The surface that the binder covered on its target, small ribosomal subunit protein uS9, was mainly a set of neighboring β-strands and the adjoining N-terminal segment. Hydrophobic side chains lay there among lysines, an arginine and a histidine. The binder, a 79-residue minibinder, met this surface with its first and fourth helices.

Target sequence: MSDYIIKVGKRKTAIARAIIRKGSGKFLINGYPIELYPIEILREKMLEPIRILGDRSKEIDIDVNVHGGGNTGQADATRTAMAKAIIEYFKDSDLEAEIRAYDRSMLVNDVRRKMPKKPMGYGARAKRQKSYR

Starting binder sequence: SHFMEVMLEPLEDALKDYRENNPDLVDQFLEDMREAAEAGDLERVREVLEEFIDNAPGLKEVYIQTIREIVQIYVEAQQ

The two are predicted to dock like this:
Amino acid sequence: MSDYIIKVGKRKTAIARAIIRKGSGKFLINGYPIELYPIEILREKMLEPIRILGDRSKEIDIDVNVHGGGNTGQADATRTAMAKAIIEYFKDSDLEAEIRAYDRSMLVNDVRRKMPKKPMGYGARAKRQKSYR
Amino acid sequence: SHFMEVMLEPLEDALKDYRENNPDLVDQFLEDMREAAEAGDLERVREVLEEFIDNAPGLKEVYIQTIREIVQIYVEAQQ
Repeated sequence: MSDYIIKVGKRKTAIARAIIRKGSGKFLINGYPIELYPIEILREKMLEPIRILGDRSKEIDIDVNVHGGGNTGQADATRTAMAKAIIEYFKDSDLEAEIRAYDRSMLVNDVRRKMPKKPMGYGARAKRQKSYR
Repeated sequence: SHFMEVMLEPLEDALKDYRENNPDLVDQFLEDMREAAEAGDLERVREVLEEFIDNAPGLKEVYIQTIREIVQIYVEAQQ
């Protein structure tokens, strides 16, 4: 009963709340199965975290409520909330690394489309050592 | 504790942007909620939420919906 975790994802004005708990692989958005979501591009975007998770997705249920914004913003917020939820649920650093390698923006609540300027001195140098990956 | 993970951290995350311009109000809300949850006082948990909503200038409806849902889920899980 009290074995659940809540994570929040945000995109512009859209806010998604994901509840994750032990389950059988049910994934809902506002009461509807995500796999039945009508807009294919958005459906696939929201399902990305559980596809990365793989077979362990059958061990959990995730119920997402999302409000505000438009369909794309809601899908982005949902994706982020789900990604954060599975990372916290499994506490698996390899899983977190795999999600970041796939799309780092998945874990950021308020992703801007513009990349920030490089503040490194600069620009790229100066103040501190750089790391590349 | 359990209520930190299932209620307070999600509330703080949901209010992160609002907190930038209203830090004292949000911090007091989270502290009052912590005290009520530690006491197991579910009526007080609901009161703290509604007092915050009533006295939070400029809090948009989408944030209100989200924090109400977070608290309601917590309260239902305790009953």

All structures here were modeled, and every verdict on binding was predicted from the modeled interface rather than measured. Each round made two replacements in the template, meaning the best design so far, and was judged against it. Residues of uS9 are always marked as the target's, and all others belong to the binder.

## Round 1: positions 6 and 10

Val6Tyr and Pro10Met enlarged two side chains on helix 1, where the valine had rested against target Tyr4 and the proline against target Ile6. The pair was computed to be strongly unfavorable, and no reliable binding arrangement emerged. This face of the helix probably lay too close to the target to accept the extra bulk, though either replacement could have been responsible.

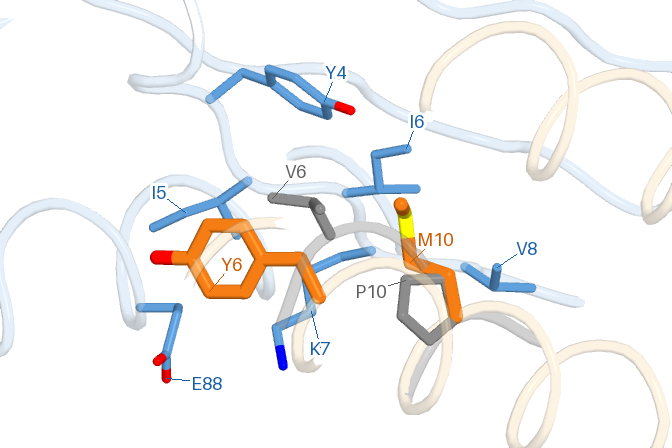
Val6Tyr and Pro10Met overlaid on the template's pose near target Tyr4 and Ile6, with old side chains in gray, new ones in orange and target residues in blue. In every panel, a dashed line is a polar contact in that particular model; the description keeps to bonds found in a majority of the models.

## Round 2: positions 65 and 69

On helix 4, Gln65Arg and Glu69Gln changed two residues that touched target His67. Glu69 also hydrogen-bonded to that histidine and formed a salt bridge with target Arg17. The computed result was highly unfavorable, leaving the binder's placement uncertain. Removing a negative charge and adding a positive one plausibly made the helix a poor match for the arginine.

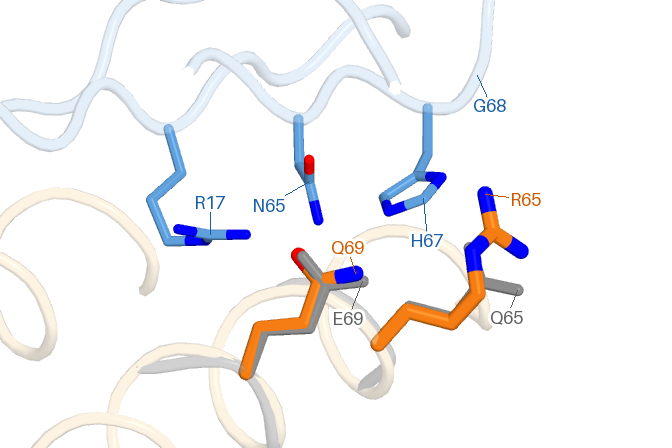
Gln65Arg and Glu69Gln laid onto the template's pose beside target Arg17 and His67.

## Round 3: positions 10 and 19

Pro10Ala replaced the proline lying against target Ile6, while Arg19Gln changed a helix 1 residue with no lasting target contact. Together they were computed to be strongly favorable, and the variant became the template.

Ala10 still touched target Ile6, but the binder shifted. His2 gained hydrogen bonds to target Asp3 and the backbone of target Tyr4, and Phe3 reached target Met1. Glu5 escaped the like charge of target Glu88, while Glu69 lost its packing against target Arg17. Proline lacks the backbone NH needed for helical hydrogen bonding, so alanine may have regularized the helix while staying small, although its effect was not isolated.

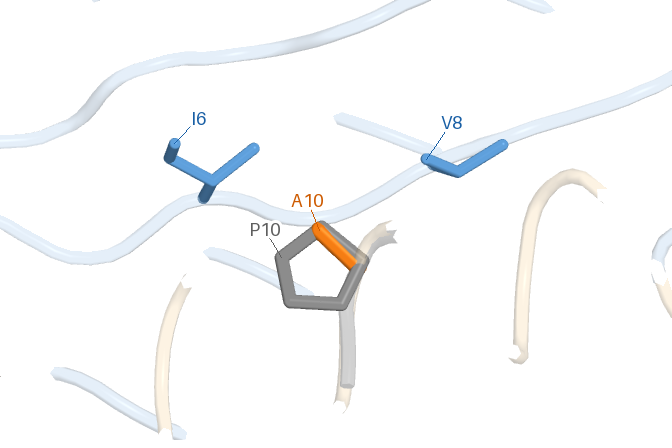
Pro10Ala with target Ile6 and Val8.

## Round 4: positions 6 and 17

Val6Glu put a charge where valine had nestled among target Tyr4, Ile5 and Ile6, and Asp17Glu lengthened the helix 1 acid paired with target Lys10. This combination was computed to be unfavorable. Glu17 kept the salt bridge, and Glu6 touched target Ile5 and hydrogen-bonded to the backbone of target Ile6, but it also approached target Glu88. The binder shifted, losing the hydrogen bond to target Asp3 and the contact with target Met1. Repulsion and reduced packing likely outweighed the new bond.

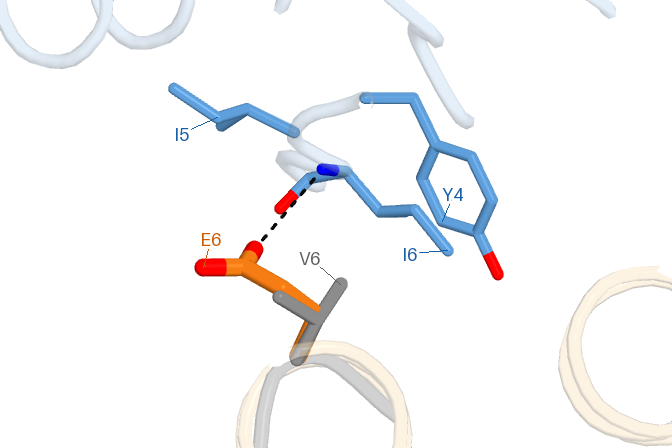
Val6Glu near target Tyr4, Ile5 and Ile6, with the template laid onto the new pose.

## Round 5: positions 14 and 76

Ala14Trp changed a small helix 1 residue touching target Val8, and Glu76Leu a helix 4 residue without a regular partner. The variant was computed to be very unfavorable and could not be placed with confidence. Tryptophan probably overfilled a space suited to a methyl group, though the leucine may have contributed.

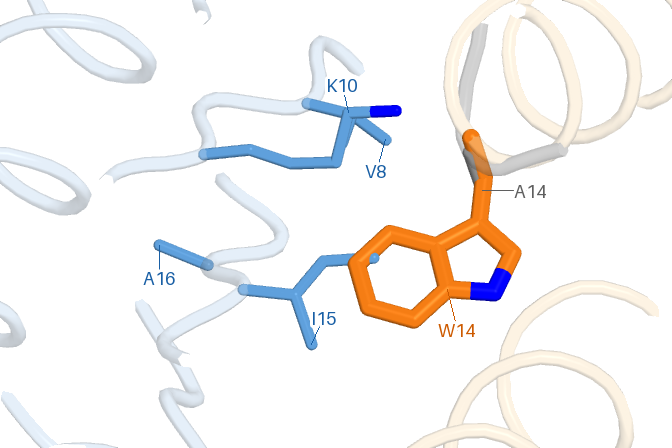
Ala14Trp superimposed on the template's pose near target Val8, Lys10 and Ile15.

## Round 6: positions 2 and 13

His2Met and Asp13Tyr both lay on helix 1. His2 had hydrogen-bonded to target Asp3 and Tyr4, while Asp13 had touched target Val8, made a backbone hydrogen bond with target Lys10 and paired with target Lys84. The outcome was computed to be sharply unfavorable, with no dependable model of the complex. Methionine could not reproduce the histidine's hydrogen bonds, and tyrosine brought bulk without negative charge, so either might explain it.

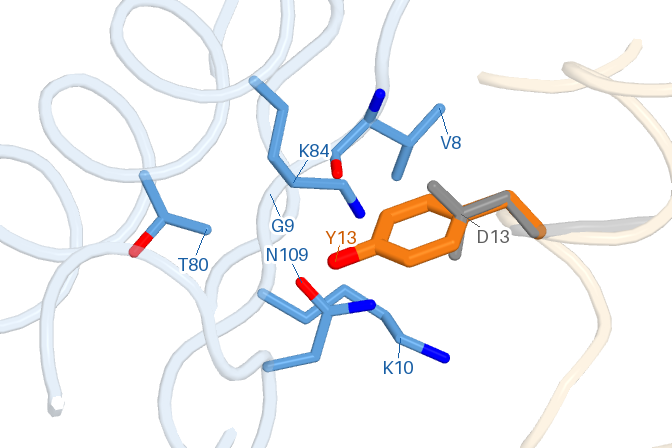
Asp13Tyr set into the template's pose among target Val8, Lys10 and Lys84.

## Round 7: positions 3 and 22

Phe3Asp removed a ring that had lain against target Met1, Asp3 and Tyr4, and Asn22Gln altered a loop residue with no persistent contact. The computed effect was unfavorable. The new aspartate hydrogen-bonded to target Tyr4, but His2 lost its bond to target Asp3. An acid may have been unwelcome so near the target's own aspartate.

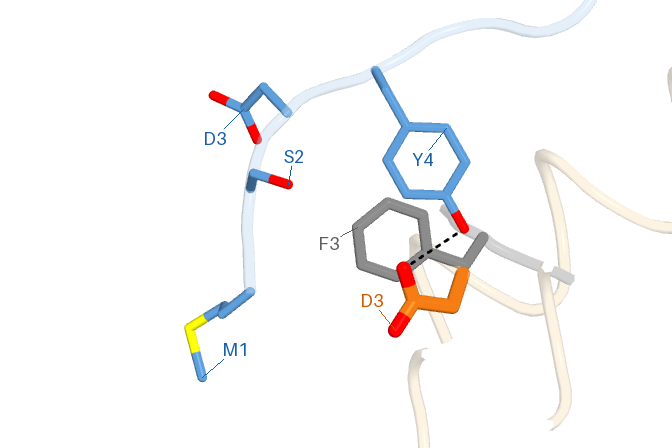
Phe3Asp with target Met1, Asp3 and Tyr4.

## Round 8: positions 9 and 70

Glu9Tyr replaced a helix 1 salt-bridge partner of target Lys7, and Ile70Lys a helix 4 residue that only grazed target Val8 and Arg17. These replacements were computed to be strongly unfavorable, and the binder found no convincing position. A lysine between hydrophobic surface and a target arginine could have been costly, but its effect could not be separated from the tyrosine's.

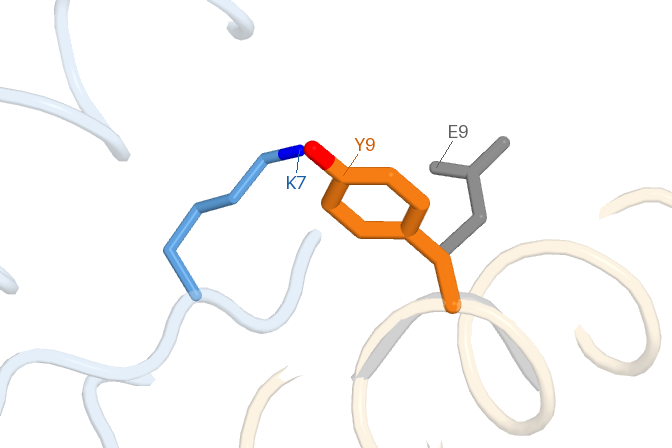
Glu9Tyr overlaid on the template's pose beside target Lys7.

## Round 9: positions 6 and 17

Val6Ile added one carbon to the side chain contacting target Tyr4, Ile5 and Ile6, while Asp17Gln neutralized the partner of target Lys10. The pair was computed to be highly unfavorable, and no trustworthy contacts could be assigned. Crowding at position 6, loss of the salt bridge, or both could have accounted for it.

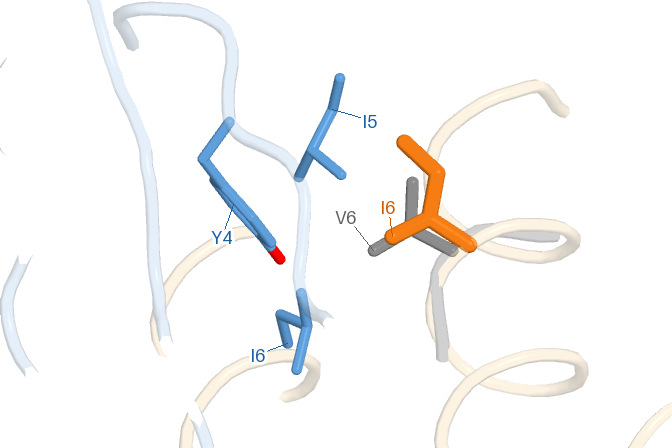
Val6Ile laid onto the template's pose against target Tyr4, Ile5 and Ile6.

## Round 10: positions 2 and 65

His2Lys exchanged the histidine bonded to target Asp3 and Tyr4, and Gln65Thr shortened a residue that touched and hydrogen-bonded to target His67. The change was computed to be about neutral, so the template stayed. Lys2 formed a salt bridge with target Asp3, and Thr65 still touched target His67 without the hydrogen bond. The new charge pair may have roughly offset the lost bonds.

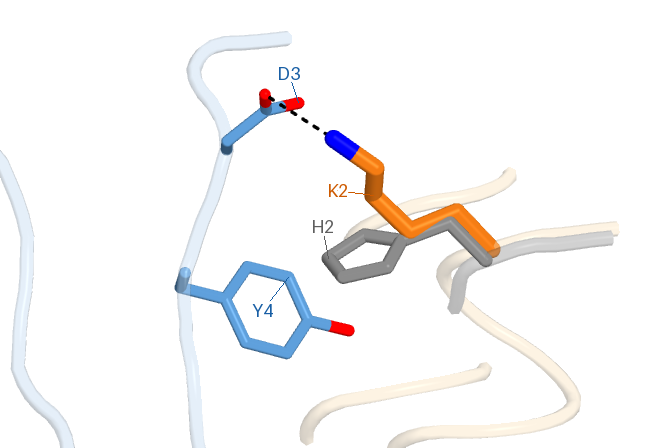
His2Lys with target Asp3 and Tyr4.

## Round 11: positions 3 and 65

Phe3Leu trimmed the side chain covering target Met1, Asp3 and Tyr4, while Gln65Phe put a ring in place of the amide bonded to target His67. A heavily unfavorable result was computed, without a well-defined complex. Since position 65 had accepted a small threonine, the bulky phenylalanine was a reasonable suspect, although the leucine could not be cleared.

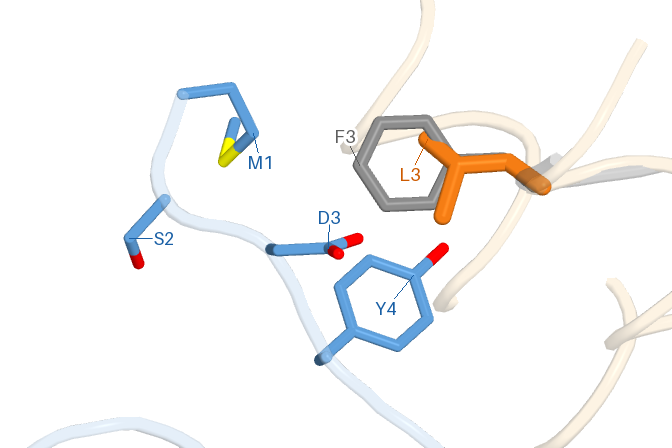
Phe3Leu superimposed on the template's pose near target Met1, Asp3 and Tyr4.

## Round 12: positions 9 and 13

Glu9Asn removed the acid paired with target Lys7, and Asp13Glu lengthened the one contacting target Val8, Lys10 and Lys84. This pair was computed to be favorable, and both replacements entered the template.

Asn9 made no lasting contact, but Glu13 took over the salt bridge to target Lys7, lay against that lysine and target Val8, and hydrogen-bonded to the valine's backbone. The extra methylene probably let one residue reach both a charge and the strand backbone. The two replacements may have cooperated, with one freeing the lysine for the other.

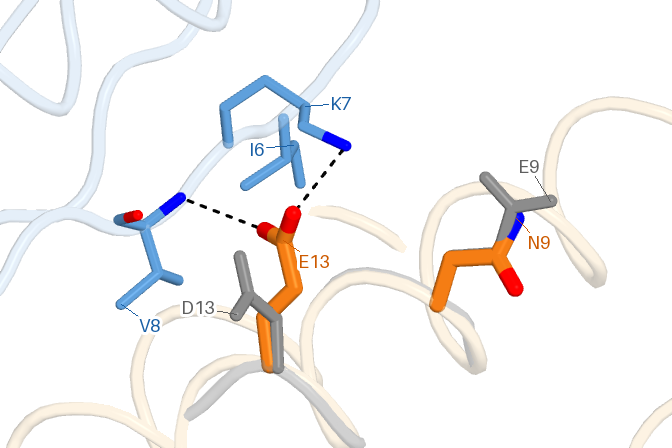
Asp13Glu and Glu9Asn near target Lys7 and Val8, with the previous template laid onto the new pose.

## Round 13: positions 6 and 69

Val6Ile, at the contact with target Tyr4, Ile5 and Ile6, was now combined with Glu69Arg. The glutamate had paired with target Arg17, touched target Asn65 and hydrogen-bonded to target His67. The variant was computed to be strongly unfavorable, and its placement was unresolved. Two facing arginines would be expected to repel, but isoleucine had now appeared in two poor variants and also remained suspect.

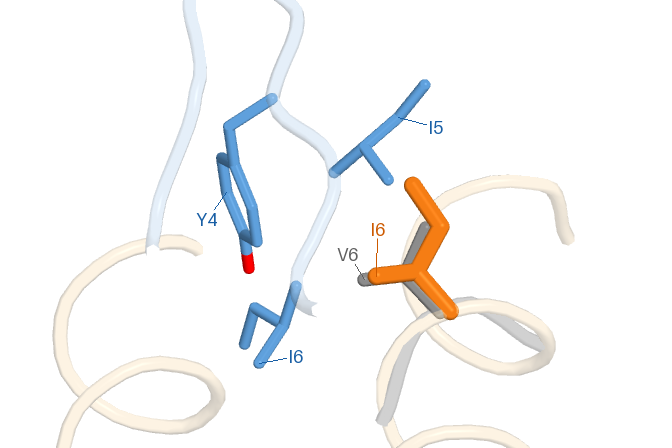
Val6Ile set into the template's pose beside target Tyr4, Ile5 and Ile6.

## Round 14: positions 13 and 63

Glu13Ala cut back the side chain engaging target Lys7 and Val8, and Tyr63Arg replaced a helix 4 ring resting on target Ile15. The computed outcome was very unfavorable, with no credible bound arrangement. Alanine could not form the salt bridge, and arginine brought positive charge to a hydrophobic contact, so both may have hurt.

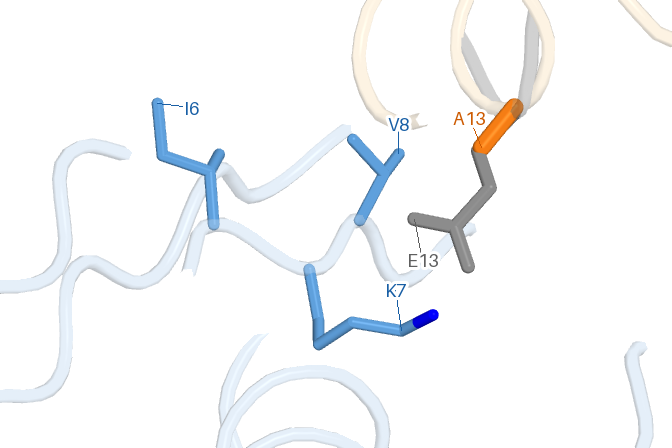
Glu13Ala overlaid on the template's pose near target Lys7 and Val8.

## Round 15: positions 3 and 66

Phe3Asp again took the ring away from target Met1, Asp3 and Tyr4, this time alongside Thr66Val at a helix 4 contact with target Ile15. They were computed to be unfavorable. The aspartate touched only target Tyr4, while Val66 kept the threonine's contact. Tyr63 also reached target Lys10, and Gln65 gained a hydrogen bond to target His67. With helix 4 still engaged and round 7 giving a similar result, the aspartate was the likelier cause.

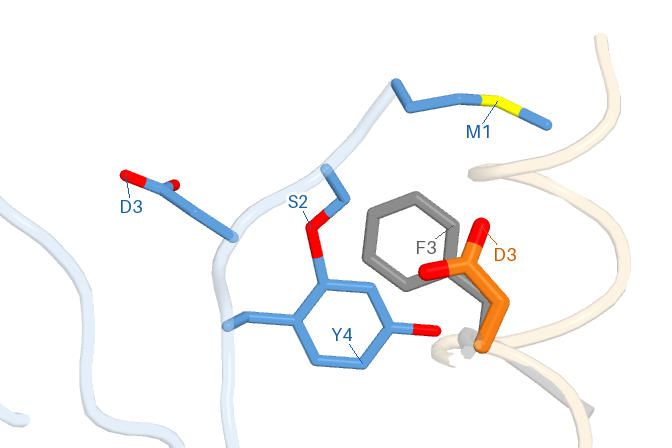
Phe3Asp beside target Met1, Ser2, Asp3 and Tyr4.

## Round 16: positions 19 and 62

Gln19Arg restored the starting residue at a position without a steady partner, and Val62Pro changed a residue early in helix 4 that touched target Ile15 and His67. The combination was computed to be favorable and became the template.

Arg19 remained unengaged, while Pro62 sat against target His67 and Gly68. Tyr63 gained contact with target Lys10, Glu69 hydrogen-bonded to target Asn65, and a backbone hydrogen bond with target Lys10 passed from Ala14 to Glu13. Proline is often comfortable near the start of a helix, and its rigidity may have helped seat this one, though an indirect effect of Arg19 remained possible.

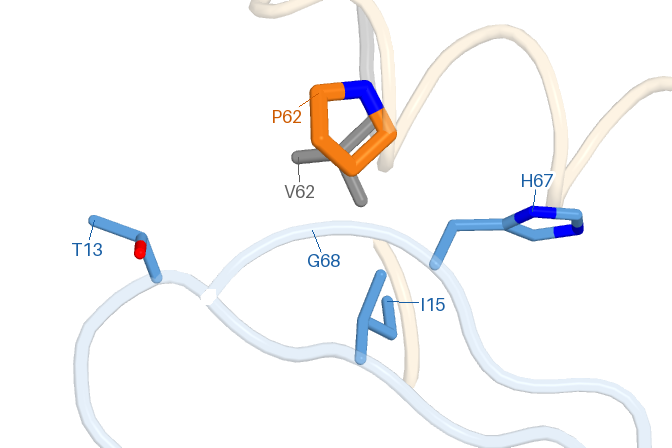
Val62Pro with target Ile15, His67 and Gly68.

## Round 17: positions 13 and 77

Glu13Lys reversed the charge of the residue bonded to target Lys7, Val8 and Lys10, and Ala77Leu enlarged a helix 4 contact with target Tyr4. The effect was computed to be severely unfavorable, and the complex could not be modeled reliably. Repulsion from the target's lysines was a likely cause, possibly compounded by crowding from the leucine.

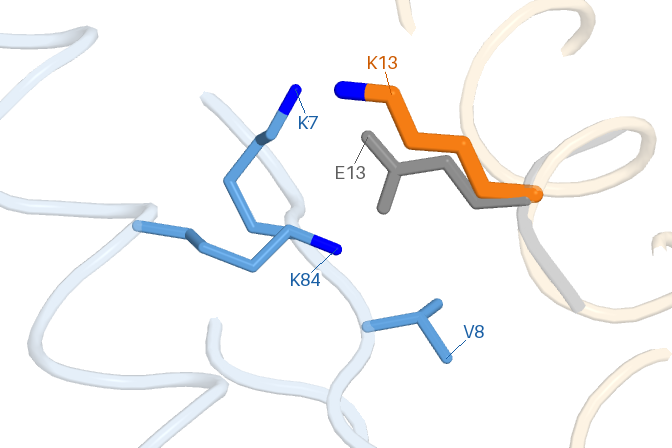
Glu13Lys laid onto the template's pose near target Lys7, Val8 and Lys84.

## Round 18: positions 3 and 9

Phe3Pro replaced the ring lying on target Asp3 and Tyr4, and Asn9Ser changed a residue with no regular contact. The pair was computed to be essentially neutral and was not carried forward. Pro3 touched target Ser2 instead, and Ser9 stayed free. The contacts did not explain the tie, though proline may have suited the helix's first turn.

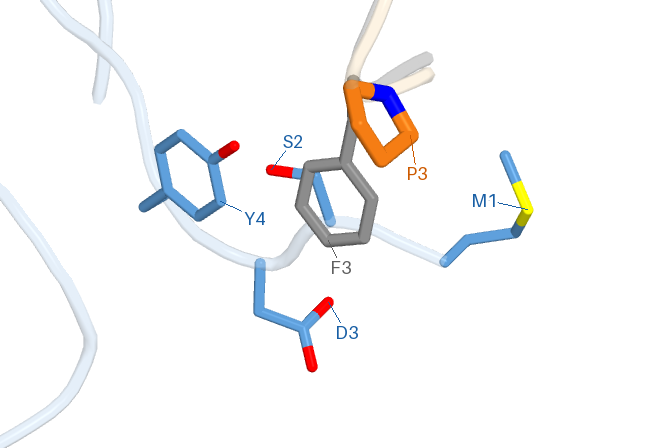
Phe3Pro with target Ser2, Asp3 and Tyr4.

## The best design and what the predictions favored

The best design was the template from round 16. It differed from the start by Glu9Asn, Pro10Ala, Asp13Glu and Val62Pro, and its binding was computed to be far more favorable, with a confidently modeled interface.

Final binder sequence: SHFMEVMLNALEEALKDYRENNPDLVDQFLEDMREAAEAGDLERVREVLEEFIDNAPGLKEPYIQTIREIVQIYVEAQQ

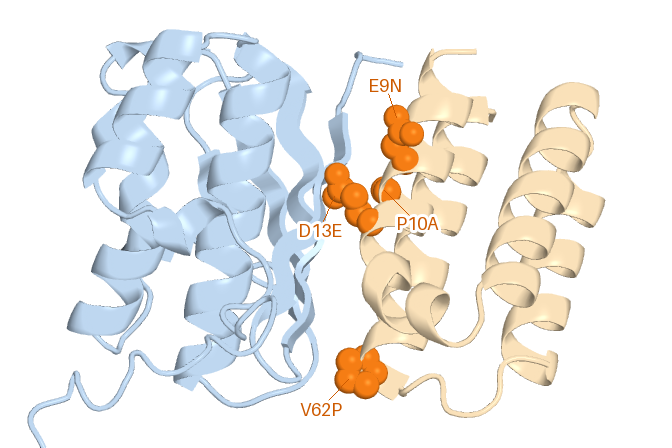
The whole final complex, with the target in pale blue, the binder in pale orange and the side chains that differ from the start as orange spheres.

On helix 1, the predictions favored small nonpolar side chains, Val6, Ala10 and Ala14, along the target stretch from Tyr4 to Val8. Acids beside them met the target's lysines, Glu13 pairing with target Lys7 and Asp17 with target Lys10. Position 2 suited a hydrogen-bond donor or positive charge facing target Asp3, and position 3 accepted phenylalanine or proline.

On helix 4, they favored Pro62 against target His67 and Gly68, a modest polar residue at position 65, and Glu69 linking target Arg17, Asn65 and His67. Tyr63 and Thr66 covered target Ile15, and Ala77 met target Tyr4. Ile73, which was never varied, lay among target Tyr4, Ile6, Arg17 and Ile19.

Because replacements always came in pairs, each single-position preference was an inference. Within that limit, the predictions argued against larger side chains at positions 6, 10 and 14, bulky ones at 65, acids at 3 and 6, added positive charge on the contact face of helix 4, and removal of the negative charges at 13, 17 and 69.